# Designing a minibinder against a Pseudoxanthomonas cupin domain-containing protein

The target is a cupin domain-containing protein from an unclassified Pseudoxanthomonas.

Target sequence: MHRNVFLAAGALAIAVSVSSSAQDLVKTAGSGAKVILENDQVRVIELTVAPGKSTGTHTHGDHIIYFLTPGEALLTGPGKKPERRNIPQGHIEWASPVTHDTVNAGSAETRTLIIELKKPES

Starting minibinder: MEELERRIRRLLAAARDVSERYGYDFARYGDDPDAERRDPKLRRVKRERNDALQRVADELGAR

Nothing here is tested at the bench: every structure and every effect on binding is a model's prediction.

## Trial 1: alanine 57 to valine

The starting design is our first reference, the design against which a variant is judged. Its Ala57, in helix 3, rests against target Tyr66 and Ile92. When alanine 57 to valine is modeled, the complex is greatly destabilized, and the reference stays. The variant has no reliable placement on the target. Valine is bulkier and less favorable in helices, and this interface may be unable to absorb that cost.

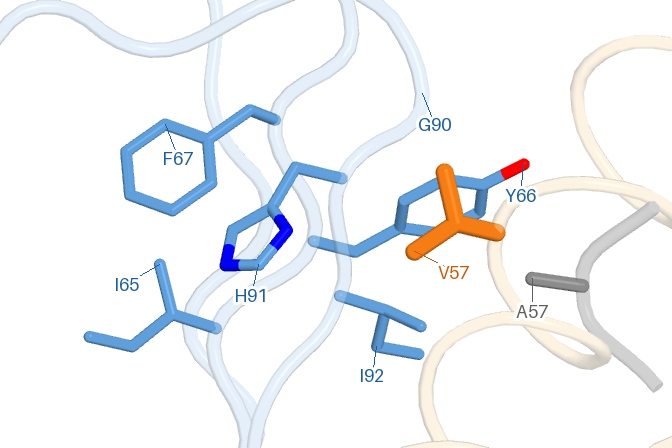
Alanine 57 to valine, overlaid on the earlier pose near target Tyr66 and Ile92, with the old side chain gray, the new one orange and target residues blue. The close-ups each come from a single predicted structure, whose polar contacts are dashed; the text goes by what most predictions agree on, which may be fewer bonds.

## Trial 2: isoleucine 8 to valine, leucine 11 to tryptophan

Both positions lie in binder helix 1, where Ile8 touches target Val44 and Ile115, and Leu11 touches target Ile92. The predicted verdict is a large loss, so neither substitution is kept. No dependable binding arrangement emerges. Shrinking one hydrophobic side chain while enlarging its neighbor could spoil the fit, but we cannot divide the blame.

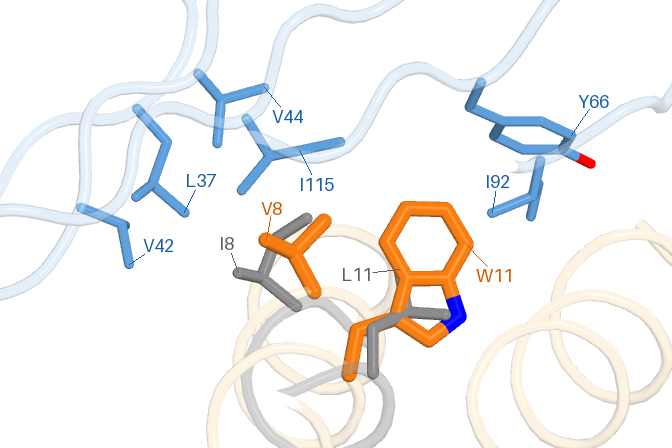
Isoleucine 8 to valine and leucine 11 to tryptophan, with target Val44, Ile92 and Ile115.

## Trial 3: leucine 4 to arginine, alanine 27 to leucine

Binder Leu4, early in helix 1, lies against target Ile36, while Ala27 sits in a loop without lasting target contact. This variant's predicted affinity sinks far below the reference, and it is discarded. Its position on the target is uncertain. Arginine is plausibly a poor partner for isoleucine, although the loop substitution could also contribute.

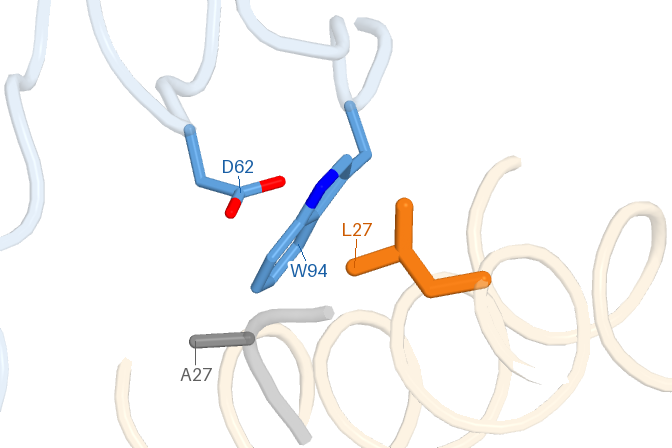
Alanine 27 to leucine, overlaid on the earlier pose, with target Asp62 and Trp94.

## Trial 4: glutamate 5 to glycine, leucine 11 to serine

In binder helix 1, Glu5 leans on target Leu37 and Leu11 on target Ile92. When the pair is modeled, the complex is strongly destabilized, and we keep the reference. The model cannot place the variant with confidence. Both substitutions remove packing surface, and glycine also tends to loosen a helix, so either could be responsible.

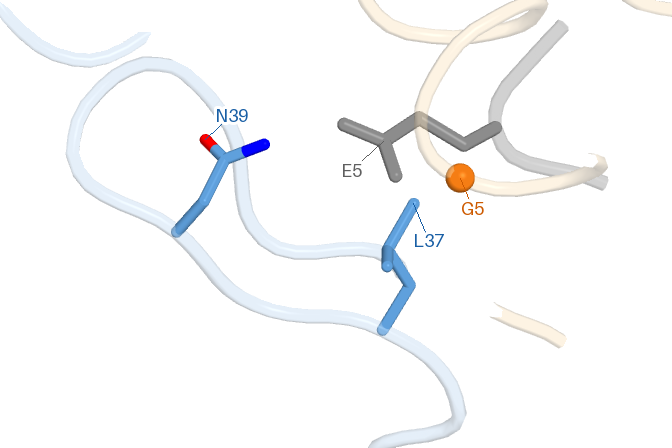
Glutamate 5 to glycine, with target Leu37 and Asn39.

## Trial 5: glycine 61 to arginine

Gly61, near the end of binder helix 3, makes no consistent contact with the target. The computed verdict on arginine here is a large loss, leaving the reference unchanged. No trustworthy pose results, and since glycine had no steady contact to lose, the contacts do not explain why.

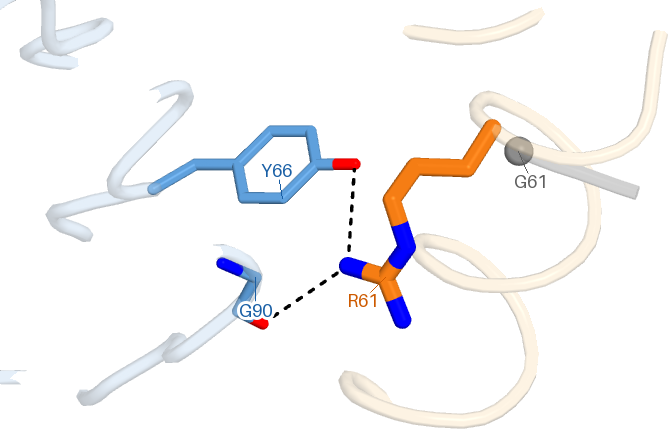
Glycine 61 to arginine, with target Tyr66 and Gly90.

## Trial 6: aspartate 31 to phenylalanine

Asp31 occupies a binder loop and has no regular partner on the target. The phenylalanine variant's predicted affinity rises above the reference, and it becomes the new reference. Phe31 packs against target Asp62. The substitution may help both by adding contact surface and by removing a negative charge near an acidic target residue.

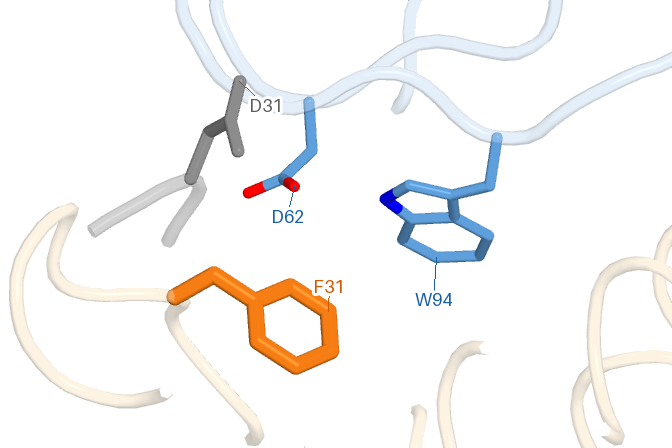
Aspartate 31 to phenylalanine, with the old binder overlaid on the new pose beside target Asp62 and Trp94.

## Trial 7: tyrosine 29 to arginine

Binder Tyr29, in the same loop, does not steadily touch the target in this reference. When arginine is modeled in its place, the complex is severely destabilized, so tyrosine stays. The variant finds no convincing pose. Lost contacts cannot account for this; perhaps the aromatic ring helps shape the loop.

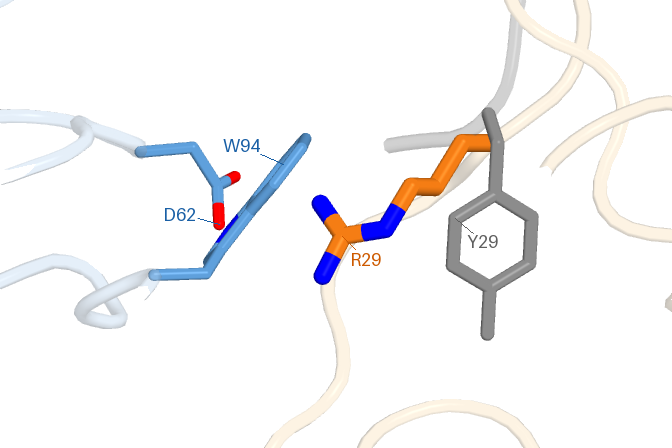
Tyrosine 29 to arginine, overlaid on the earlier pose, with target Asp62 and Trp94.

## Trial 8: arginine 7 to phenylalanine, glycine 61 to arginine

Binder Arg7, in helix 1, has no persistent target contact, and Gly61 now just grazes target Tyr66. The predicted verdict is a gain, and both substitutions enter the reference.

Phe7 packs against target Tyr66, and Arg61 against target Gly90. Binder Tyr29 also settles against target Asp62, Trp94 and Leu117. Pairing two aromatic rings is an attractive explanation, but Phe7 is not tested alone. Arg61 fared badly by itself in trial 5, so its effect apparently depends on the surrounding sequence, which now includes Phe7 and Phe31.

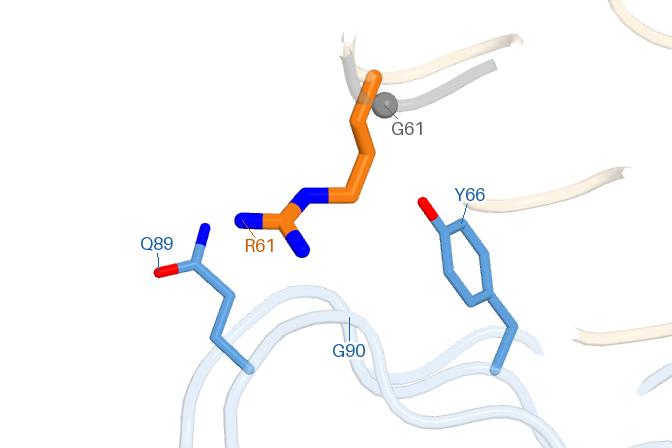
Glycine 61 to arginine, with target Tyr66, Gln89 and Gly90.

## Trial 9: alanine 15 to phenylalanine

Ala15, in binder helix 1, sits against target Trp94. The phenylalanine variant's predicted affinity falls below the reference, and it is set aside.

Phe15 touches target Trp94 and Leu117, and binder Ile8, Leu12 and Lys46 pick up contacts with target Leu37, Val42 and Trp94, respectively. However, binder Phe26 and Tyr29 both lose Trp94, and Tyr29 also loses target Lys119. The new ring probably crowds out the loop's aromatic residues, showing how added contacts can come at the expense of more useful ones.

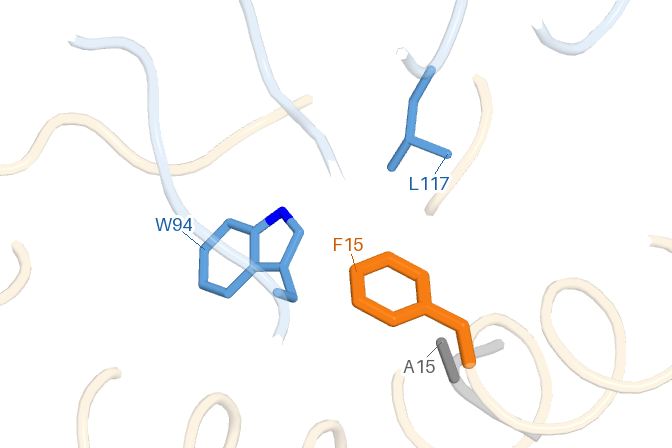
Alanine 15 to phenylalanine, with target Trp94 and Leu117.

## Trial 10: leucine 11 to arginine

Binder Leu11 still covers target Ile92. When arginine alone is modeled here, the complex is greatly destabilized, and leucine is retained. The variant cannot be positioned reliably, likely because burying a charge against isoleucine is costly. Alongside the paired trials with tryptophan and serine, this suggests that the site prefers a medium-sized hydrophobic side chain.

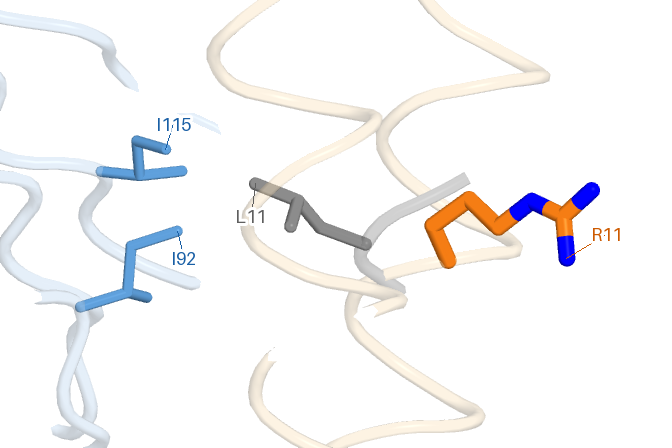
Leucine 11 to arginine, with target Ile92 and Ile115.

## Trial 11: alanine 57 to valine

Binder Ala57 still contacts target Tyr66 and Ile92, but the reference has acquired Phe7, Phe31 and Arg61 since trial 1. The computed verdict on valine is roughly neutral, so alanine stays. Val57 keeps both contacts, and binder Ala27 gains one with target Pro120. The revised interface may be secure enough to tolerate a substitution that the starting design could not, though the extra bulk brings no evident benefit.

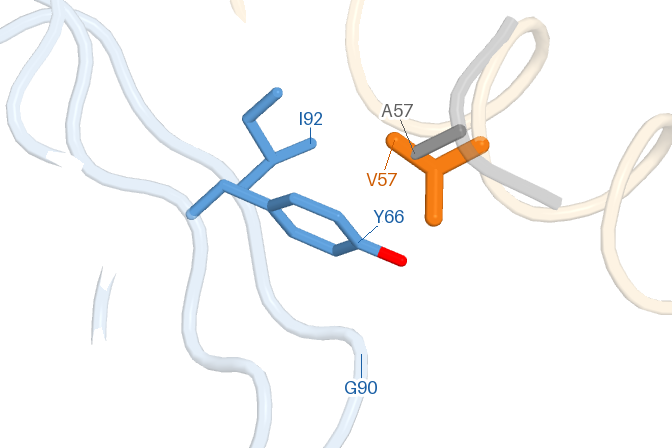
Alanine 57 to valine, with target Tyr66, Gly90 and Ile92.

## Trial 12: methionine 1 to serine, serine 19 to valine

Met1, at the binder's amino terminus, touches target Leu37, while Ser19 in helix 1 has no stable target contact. This variant's predicted affinity rises far above the reference, which it replaces.

Neither new residue steadily touches the target, and binder Tyr29 loses its contact with target Pro120, so the contacts do not explain the gain. Serine might cap the start of the helix, or valine might improve the binder's internal packing. Both ideas are guesses, and neither substitution can take sole credit.

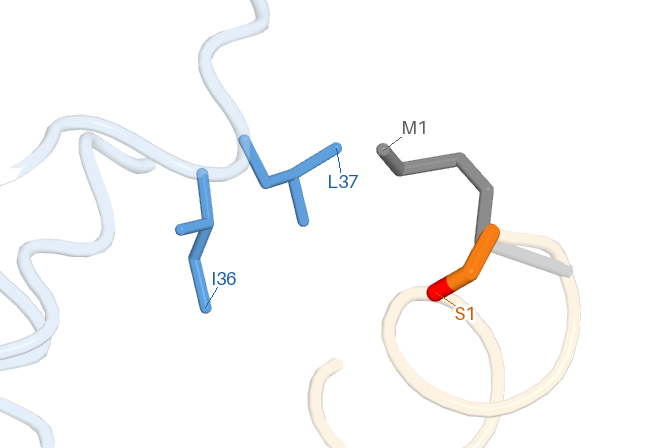
Methionine 1 to serine, with target Ile36 and Leu37.

## Trial 13: arginine 10 to serine, asparagine 50 to aspartate

Binder Arg10, in helix 1, makes no sustained target contact. Asn50, in helix 3, packs against target Glu93 and hydrogen-bonds to the backbone of target Trp94. When both substitutions are modeled, the complex is essentially unaffected, and the reference stands. Ser10 likewise has no steady partner, and Asp50 only brushes Trp94. The Asn50 contacts seem dispensable here, unless the serine compensates for their loss.

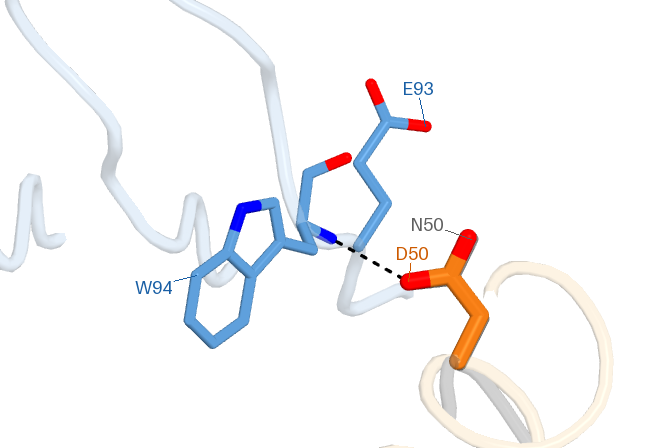
Asparagine 50 to aspartate, with target Glu93 and Trp94.

## Trial 14: leucine 4 to alanine, arginine 28 to phenylalanine

Binder Leu4 now touches target Ile36 and Leu37, and the backbone of binder Arg28, in the loop, hydrogen-bonds to target Lys119. The predicted verdict is a large loss, and neither substitution is carried forward.

Ala4 contacts target Glu46 instead, while Phe28 lies against target Leu117, Lys118 and Pro120. Binder Tyr29 loses target Asp62, Trp94 and Leu117. These changes suggest that the binder shifts, because the shorter residue anchors helix 1 poorly, because the new ring displaces Tyr29, or both.

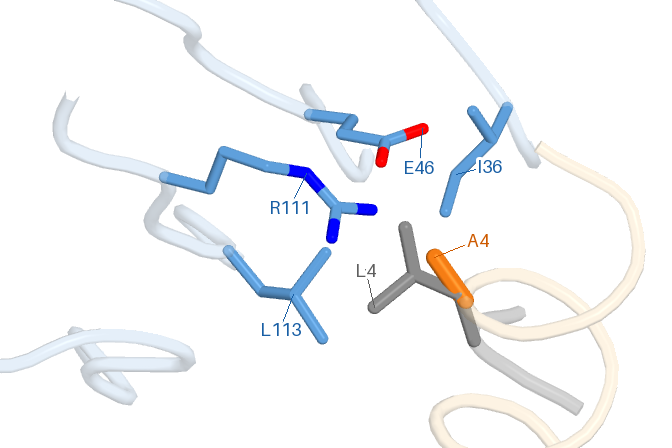
Leucine 4 to alanine, with the old binder overlaid on the new pose near target Ile36, Glu46 and Leu113.

## Trial 15: arginine 49 to methionine

Arg49, in binder helix 3, lies against target Trp94. The methionine variant's predicted affinity drops below the reference, so arginine remains. Met49 still touches Trp94, but binder Tyr29 loses target Lys118. Methionine preserves a long, flexible side chain without the positive charge, so a lost cation–π attraction to the tryptophan ring is one possible reason.

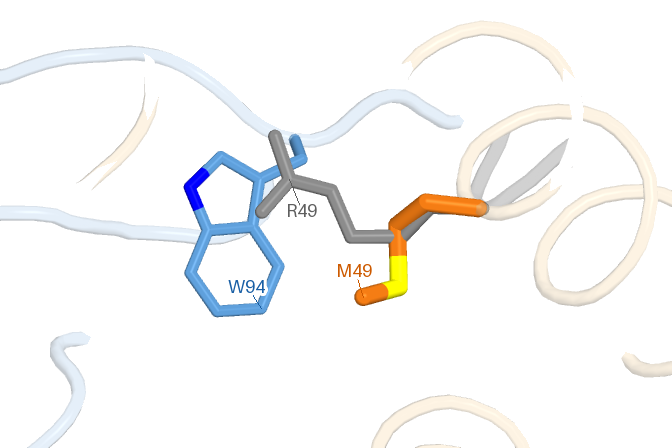
Arginine 49 to methionine, with the old binder overlaid on the new pose beside target Trp94.

## Trial 16: isoleucine 8 to asparagine, arginine 61 to glutamine

Binder Ile8 nestles among target Val42, Val44 and Ile115, and binder Arg61 touches target Gly90. When the pair is modeled, the complex is strongly destabilized, and both substitutions are dropped. No credible pose is found. Asparagine would bring a polar amide into a hydrophobic patch, making it the likelier cause, although the glutamine's effect is not separated out.

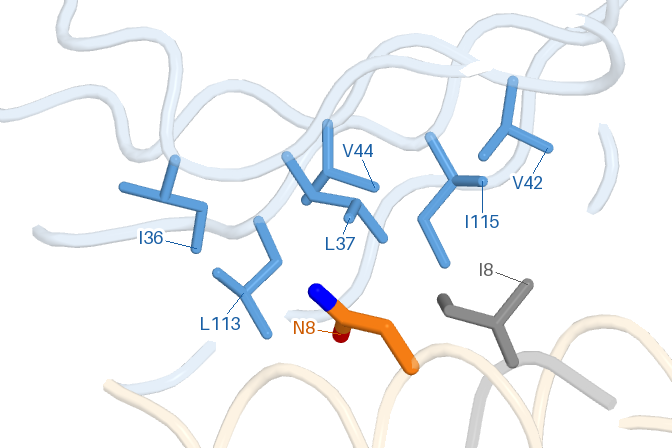
Isoleucine 8 to asparagine, with target Val42, Val44 and Ile115.

## Trial 17: asparagine 50 to aspartate

Binder Asn50, which touches target Glu93 and hydrogen-bonds to the backbone of target Trp94, is now changed alone. The computed verdict is roughly neutral, and the reference is kept. Asp50 retains the hydrogen bond but not the Glu93 contact, and binder Ala15 loses target Trp94. Together with trial 13, this suggests that the position tolerates either residue, whether or not the bond persists.

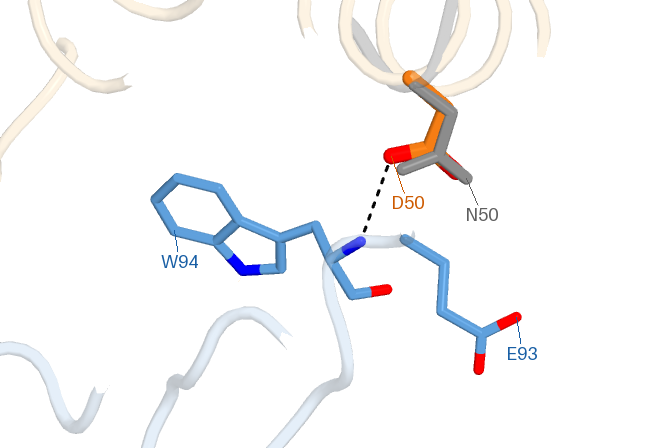
Asparagine 50 to aspartate, with target Glu93 and Trp94.

## The final design

The best design is the reference from trial 12, with a confidently modeled interface and predicted binding far better than the start. It carries methionine 1 to serine, arginine 7 to phenylalanine, serine 19 to valine, aspartate 31 to phenylalanine and glycine 61 to arginine.

Final minibinder: SEELERFIRRLLAAARDVVERYGYDFARYGFDPDAERRDPKLRRVKRERNDALQRVADELRAR

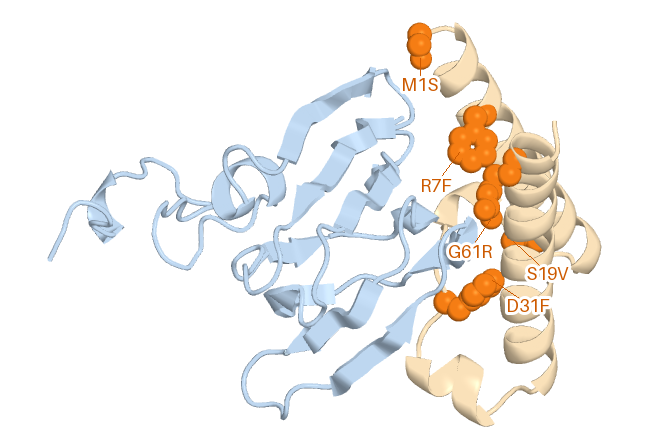
The final complex, with the target pale blue, the binder pale orange and side chains that differ from the start as orange spheres.

## What this target wants from a binder

The predictions favor hydrophobic side chains against the target's strands. In binder helix 1, Leu4 covers target Ile36 and Leu37, Ile8 meets target Val42, Val44 and Ile115, Leu11 covers target Ile92, and Phe7 meets target Tyr66. In helix 3, Leu53 spans target Ile64, Ile92 and Trp94, and Gln54 hydrogen-bonds to the backbone of target Gly90 and Ile92, though neither binder position was varied. Alanine suffices at binder position 57, and asparagine or aspartate at 50.

Around target Trp94, the predictions favor a small residue at binder position 15, arginine at 49, and room for the loop's Phe26 and Tyr29, the latter also reaching target Asp62, Leu117, Lys118 and Lys119. Phenylalanine is preferred to aspartate at binder position 31, although its contact does not persist in the final model. Ser1 and Val19 are favored as a pair, and Arg61 only in the company of other changes.

The predictions argue against charge at binder position 11, arginine at 29 and bulk that crowds the loop away from target Trp94. On the weaker evidence of paired substitutions, they also discourage smaller or more polar side chains at binder positions 4 and 8.